Fitting a minibinder to an anti-sigma-factor antagonist

The surface this binder covers is mostly helical, a stretch of aromatic and small hydrophobic side chains with charged residues around it. It belongs to an anti-sigma-factor antagonist from an unclassified Candidatus Kentron. Every structure and outcome here is a computational prediction, and none is a measurement.

The target sequence: MTEPASMAELQAMGKGKFSLSGELTFTSVASLWRKGEYPFPNTNRVALDLSEVIHSDSAGLALMVEWLRQSKTRDAIIEIHNIPKQMLSLARTAGIDFLLEMPEPKSQE

The starting binder, 85 residues long: MTLQELVKELKELVKDGSYEAVLSTLVDLVEKLKNLGLKNYEEIIEELAEGLKEIKEIEDPEEKKELIELMVRFVTVIVEKIENQ

In silico complex, binder last:
Amino acid sequence: MTEPASMAELQAMGKGKFSLSGELTFTSVASLWRKGEYPFPNTNRVALDLSEVIHSDSAGLALMVEWLRQSKTRDAIIEIHNIPKQMLSLARTAGIDFLLEMPEPKSQE
Amino acid sequence: MTLQELVKELKELVKDGSYEAVLSTLVDLVEKLKNLGLKNYEEIIEELAEGLKEIKEIEDPEEKKELIELMVRFVTVIVEKIENQ
């Protein structure tokens, strides 16, 4: 309770769906980043929902970029949903927002 | 040193296990990025600087090591984007 900024959780929701929650800081990402291991099952498609992320800094963005990199080596797709506005703003500023979004031409908003 | 030379040095230092030197080099790299006047990158550069401060305060050496490696990979992506835009 007195150390809330260090808590984040990745929860499997079934059928390739995952929810990420809490605060994404370098402290909390350490528990999710278990020696760089890819936490998702061997499936072709993962849906990752960030709607329960209450705070994210560059650590959250760094983690997303790394998980996306690892998914490519496994021929898997991670669809990231409900990206926090701060995370997306940082990605757009650095010109790497395309890494977080699905390719066009679908009507994605 | 150029941005690319700093990134190469970071990777070598990680392989050597010299994580305090990695942190020092990351600080140098972030300062170099600030001095380039990259207005479009100002926010992410500030976030990198704050992240480095946070990593320095981590007490668990294994967690600190893992996060330094994540930061090196992330900074590598940012530098590559800057160099290739």
């Amino acid at each position: 309770m007195t150390e809330p900024a260090s808590m984040a959780e990745l929860q499997a929701m079934g059928k390739g769906k995952f929810s990420l929650s809490g605060e994404l800081t370098f402290t909390s990402v350490a528990s999710l980043w278990r020696k760089g291991e890819y936490p998702f099952p061997n499936t072709n498609r993962v849906a990752l929902d960030l709607s329960e992320v209450i705070h994210s800094d560059s650590a959250g963005l760094a983690l997303m970029v790394e998980w996306l990199r690892q998914s490519k080596t496994r021929d898997a797709i991670i669809e990231i949903h409900n990206i926090p506005k701060q995370m997306l703003s940082l990605a757009r500023t650095a010109g790497i927002d395309f890494l977080l979004e699905m390719p066009e031409p679908k009507s994605q908003e | 040193m150029t941005l690319q030379e700093l990134v190469k040095e970071l990777k070598e230092l990680v392989k050597d296990g010299s994580y305090e030197a990695v942190l020092s080099t990351l600080v140098d790299l972030v300062e170099k990025l600030k001095n380039l006047g990259l207005k479009n990158y100002e926010e992410i550069i500030e976030e990198l600087a704050e992240g480095l401060k946070e990593i320095k305060e981590i007490e668990d050496p294994e967690e600190k090591k893992e996060l330094i490696e994540l930061m090196v990979r992330f900074v590598t992506v940012i530098v590559e984007k800057i160099e290739n835009q």

Binder helix 3 runs from the target's Leu90 and Ala94 past Ser58 to Phe26, while helix 4 crosses its Ala30, Trp33, Ala62 and Ile96. Each round makes substitutions in the template, the best binder so far, and is compared with it.

Problem: What does E63I do in helix 4?

Solution: It ranks lower. The binder's Glu63 rests against the target's Ala30, which isoleucine only grazes. The added hydrophobic surface apparently finds little to bury itself against.

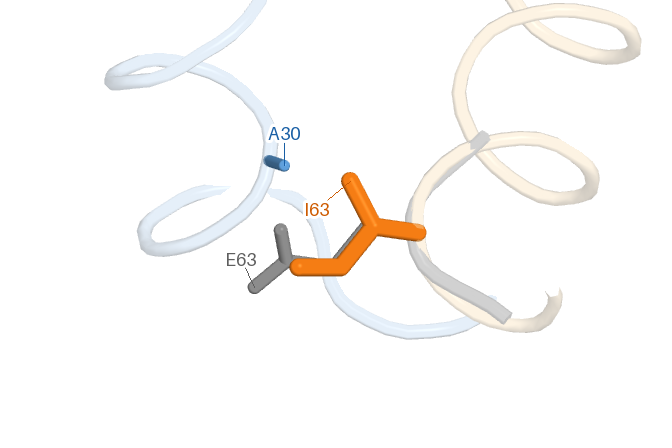
E63I beside the target's Ala30, with the old side chain gray, the new one orange and target residues blue. These views use one predicted model apiece and draw its polar contacts as dashes; the text counts only contacts that most of the models share.

Problem: How do L70Y and F74V fare together in the same helix?

Solution: The pair ranks far lower, and no reliable placement of the binder emerges. In the template, Leu70 lies against the target's Trp33, Ala62 and Glu66, and Phe74 covers its Leu61 and Ala62. Tyrosine may crowd the first site and valine underfill the second, but their effects cannot be separated.

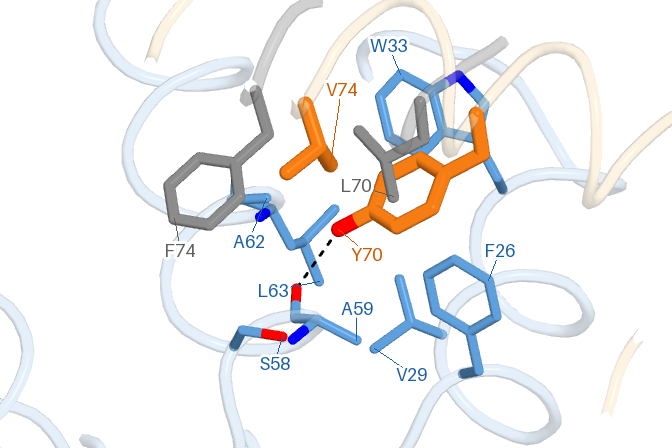
L70Y and F74V with the target's Phe26, Trp33, Ser58 and Ala62.

Problem: What about V77H, further along helix 4?

Solution: This is predicted to be deleterious. The binder's Val77 just brushes the target's Val65, Ile96 and Leu99, whereas histidine presses against Ile96. Despite the closer contact, a polar ring probably suits these greasy neighbours poorly.

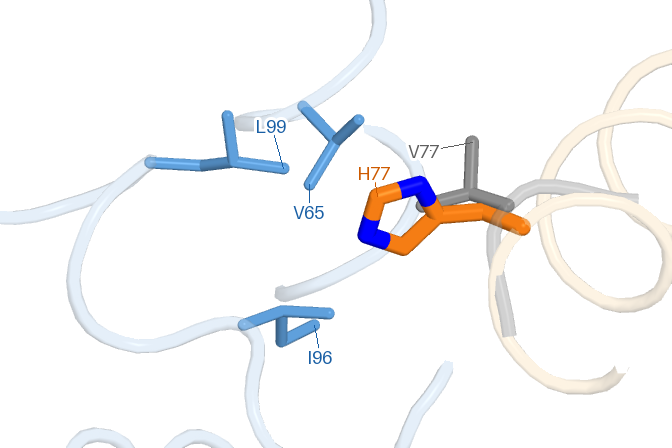
V77H with the target's Val65, Ile96 and Leu99.

Problem: What follows from E54K, a charge reversal in helix 3?

Solution: The design ranks lower. The binder's Glu54 leans on the target's Phe26 and hydrogen-bonds to its backbone, though it sits near the similarly charged Asp57. Lysine gives up Phe26 and hardly reaches Asp57, so it seems to sacrifice a real contact without gaining a salt bridge.

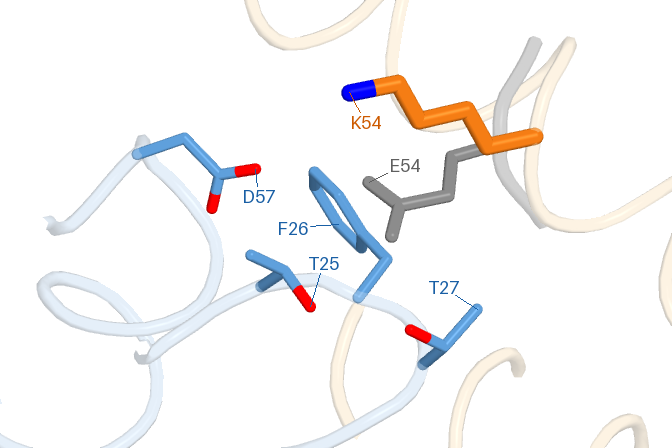
E54K with the target's Thr25, Phe26, Thr27 and Asp57.

Problem: What happens when E54K comes with E47Q and K81E?

Solution: The combination is predicted to be neutral. Gln47 removes a negative charge near the target's Asp57 and still hydrogen-bonds to its Ser58. Lys54 moves against the target's Thr27, and Glu81 touches its Ile96 but lacks lysine's hydrogen bond to the Gly95 backbone. The companions appear to offset the cost of E54K, and the template stays.

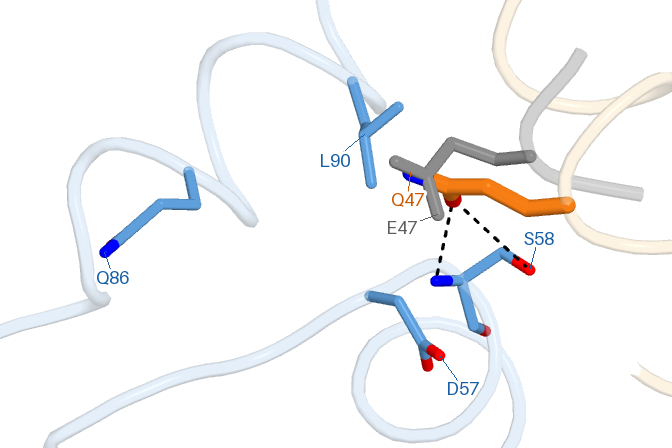
E47Q with the target's Asp57, Ser58 and Leu90.

Problem: How does the binder respond to E43K, E54I and K81R?

Solution: It ranks higher and becomes the template. Lys43 meets the target's Leu90 as glutamate did, and Arg81 preserves the hydrogen bond to its Gly95 backbone and the contact with Ile96. Ile54 trades a hydrogen bond and the repulsion from the target's Asp57 for nonpolar contact with Phe26 and Thr27. The binder's Tyr41 also gains a hydrogen bond to the target's Ala94 backbone. No substitution can be credited alone.

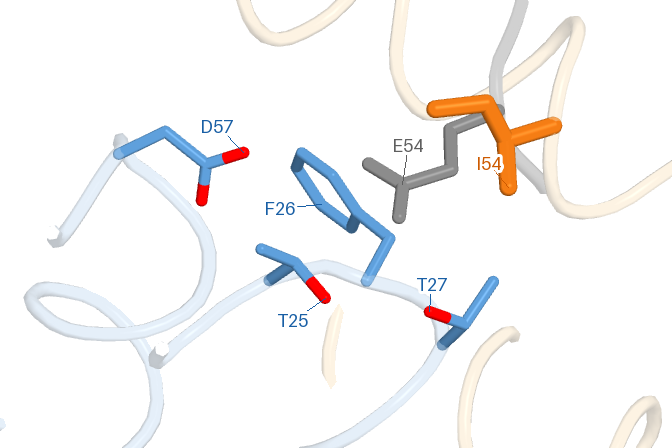
E54I with the target's Phe26, Thr27 and Asp57.

Problem: What do E63W and M71F, both in helix 4, bring?

Solution: They are predicted to be strongly deleterious. Trp63 extends beyond the target's Ala30 to Thr27, and Phe71 takes over methionine's contact with Phe26. Meanwhile the binder's Glu47 loses contact with the target's Asp57 and a hydrogen bond to Ser58. The bulky rings may disturb how the helices sit.

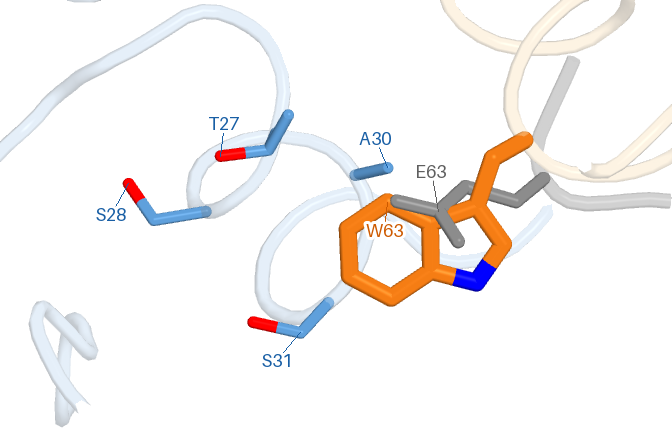
E63W with the target's Thr27, Ala30 and Ser31.

Problem: What is the effect of Y41F, E47A and V77I?

Solution: The design ranks far lower, with no trustworthy model of the complex. Phenylalanine lacks the hydroxyl of Tyr41, which hydrogen-bonds to the target's Ala94 backbone, and alanine cannot make Glu47's side-chain bonds to Ser58. Ile77 adds bulk near the target's Val65 and Ile96. Losing polar anchors is a plausible cause, though none is isolated.

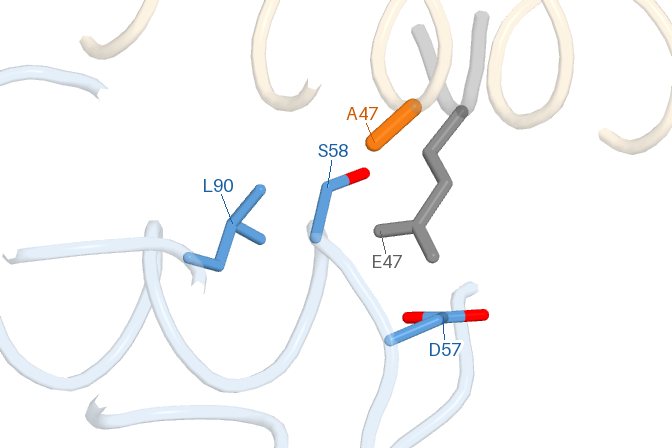
E47A with the target's Asp57, Ser58 and Leu90.

Problem: How does E47Q do by itself?

Solution: It ranks lower. Glutamine reproduces glutamate's contacts with the target's Asp57 and Ser58, hydrogen bonds included, so the contacts do not explain the drop.

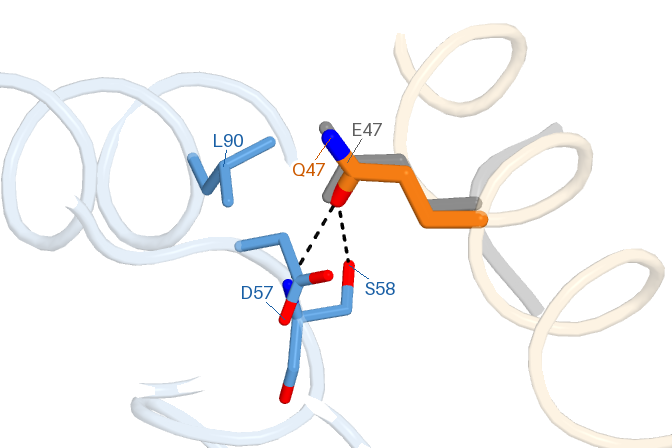
E47Q with the target's Asp57, Ser58 and Leu90.

Problem: What comes of I54E, which restores the starting residue, together with L67M?

Solution: The pair is predicted to be beneficial and is carried forward. Glu54 recovers its hydrogen bond to the target's Phe26 backbone. Where this template's Leu67 reaches only the target's Ala30, Met67 spans Phe26, Val29 and Ala30, and the binder's Ile55 returns to Phe26. Flexible methionine may fit this patch well, but either substitution could be responsible.

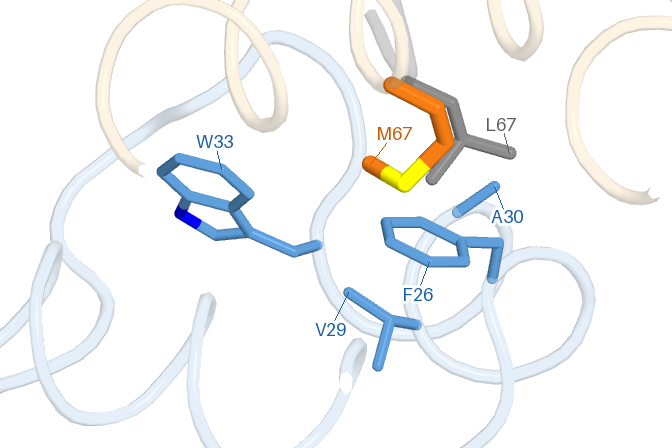
L67M with the target's Phe26, Val29, Ala30 and Trp33.

Problem: What do V14I in helix 1 and E63A in helix 4 change?

Solution: The ranking is about level, so the template stays. Neither residue at position 14 holds a lasting contact with the target. Ala63 only skims the target's Ala30 and Arg34, suggesting that glutamate's contact with Ala30 is dispensable.

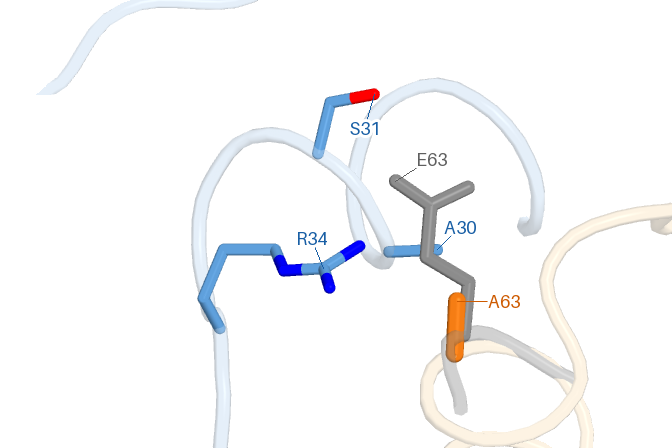
E63A with the target's Ala30, Ser31 and Arg34.

Problem: How does I78T fare in helix 4?

Solution: The substitution is predicted to be deleterious. The binder's Ile78 lightly touches the target's Ala94 and Ile96, while threonine makes no stable contact. The binder's Tyr41 and Arg81 also lose their packing against those same residues, so isoleucine may support its neighbours.

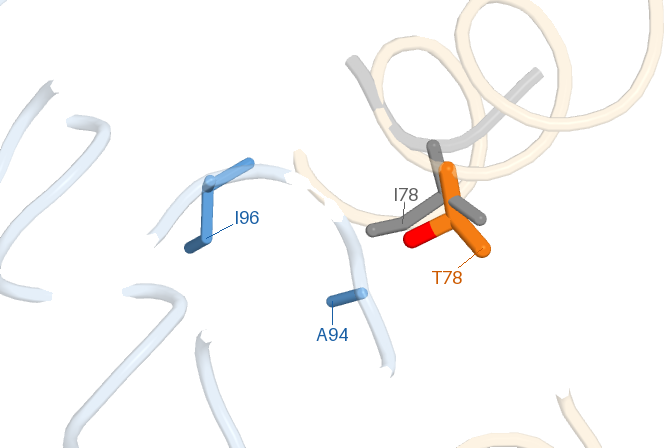
I78T with the target's Ala94 and Ile96.

Problem: What happens with E54V and E66I in the binder?

Solution: Together they are predicted to be neutral, and neither is kept. Val54 contacts the target's Phe26 and Thr27 without the hydrogen bond. Ile66 gives up glutamate's bond to the target's Lys35 backbone and instead lies along Trp33 through Gly36. Nonpolar contact may roughly repay the lost polar bonds.

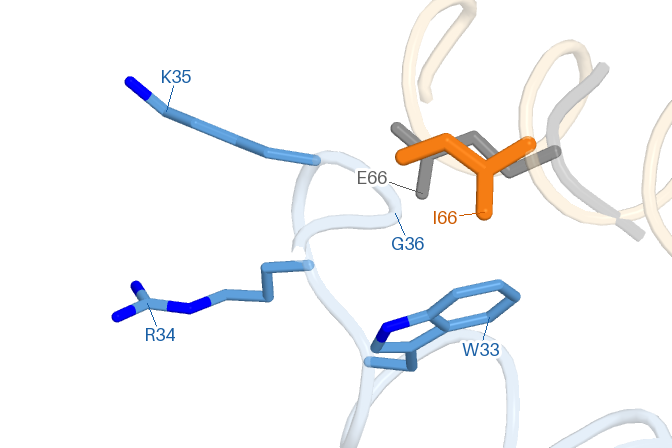
E66I with the target's Trp33, Arg34, Lys35 and Gly36.

Problem: Where do E47M, E63N and R73Y leave the design?

Solution: It ranks lower. Met47 lies against the target's Asp57, Ser58 and Leu90 but cannot make glutamate's bond to the Ser58 backbone, while Asn63 stays on Ala30. Tyr73 touches the target's Val65, Glu66 and Arg69, forfeiting arginine's salt bridge to Glu66. Either polar loss could account for the result.

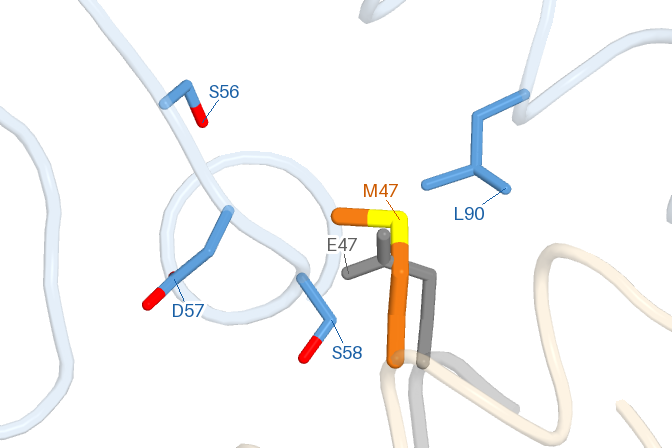
E47M with the target's Asp57, Ser58 and Leu90.

Problem: What does E66G do in binder helix 4?

Solution: It ranks higher and joins the template. Glutamate's contacts with the target's Lys35 disappear, and the backbone of Gly66 hydrogen-bonds to the target's Trp33. The binder's Tyr41 and Glu47 also regain hydrogen bonds to the target's Ala94 and Ser58, though some packing along helix 3 is lost. Glycine usually destabilizes a helix, but here it may allow a closer approach.

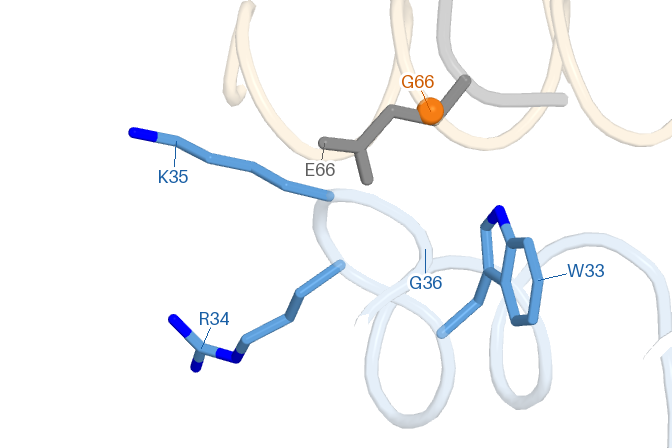
E66G with the target's Trp33, Arg34, Lys35 and Gly36.

Problem: How does E47Q behave in this template?

Solution: It is predicted to be neutral and is not kept. Glutamine again matches glutamate's contacts with the target's Asp57 and Ser58. Its effect seems to depend on the rest of the binder, in a way these contacts do not reveal.

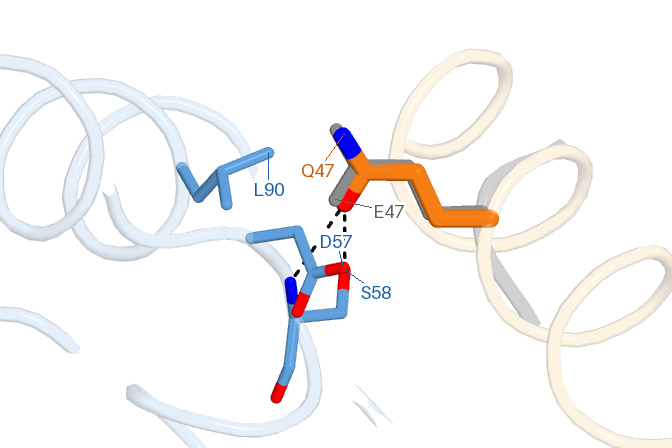
E47Q with the target's Asp57, Ser58 and Leu90.

Problem: What do K43V, L48I and R73K do together?

Solution: They rank about the same as the template, which stays. Val43 still meets the target's Leu90, Ile48 has a fainter contact with Phe26 than leucine, and Lys73 retains the salt bridge to the target's Glu66. Preserving that charge pair may be why arginine can be replaced here.

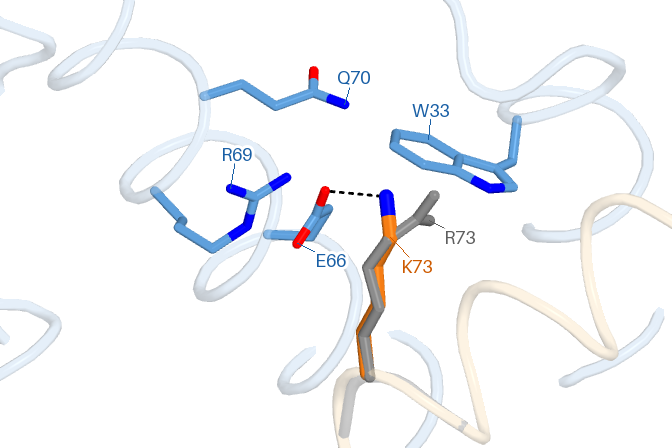
R73K with the target's Trp33, Glu66 and Arg69.

The best design overall carries E43K, E66G, L67M and K81R. It ranks far higher than the start, and its interface is predicted with confidence.

Its sequence: MTLQELVKELKELVKDGSYEAVLSTLVDLVEKLKNLGLKNYEKIIEELAEGLKEIKEIEDPEEKKGMIELMVRFVTVIVERIENQ

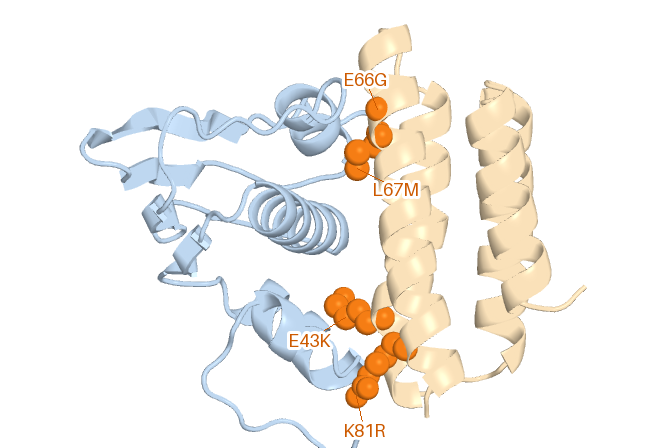
The final complex, with the target pale blue, the binder pale orange and side chains that differ from the start as orange spheres.

The predictions favor a hydrophobic centre. The binder's Leu48, Ile55, Met67 and Met71 gather around the target's Phe26, while Leu70 and Phe74 cover its Trp33, Leu61 and Ala62. Nonpolar side chains are preferred at binder positions 77 and 78, near the target's Ile96. Beside the target's Trp33, glycine at binder position 66 is the only improvement traced to a single substitution.

Around that centre, the predictions favor hydrogen bonds from the binder's Glu47 to the target's Ser58, from Tyr41 to the Ala94 backbone and from Arg81 to the Gly95 backbone. Glutamine at position 47 is tolerated in some settings but never improves on glutamate. A positive side chain at binder position 73 pairs with the target's Glu66. Position 43 appears permissive, and position 54 accepts glutamate or, alongside other changes, a branched hydrophobic residue.

They disfavor histidine at binder position 77, threonine at 78, isoleucine at 63 and lysine alone at 54. Combinations that add aromatic bulk at 63 and 71, reshape 70 and 74, or strip the polar group from 47 also rank lower, although the blame within each remains uncertain.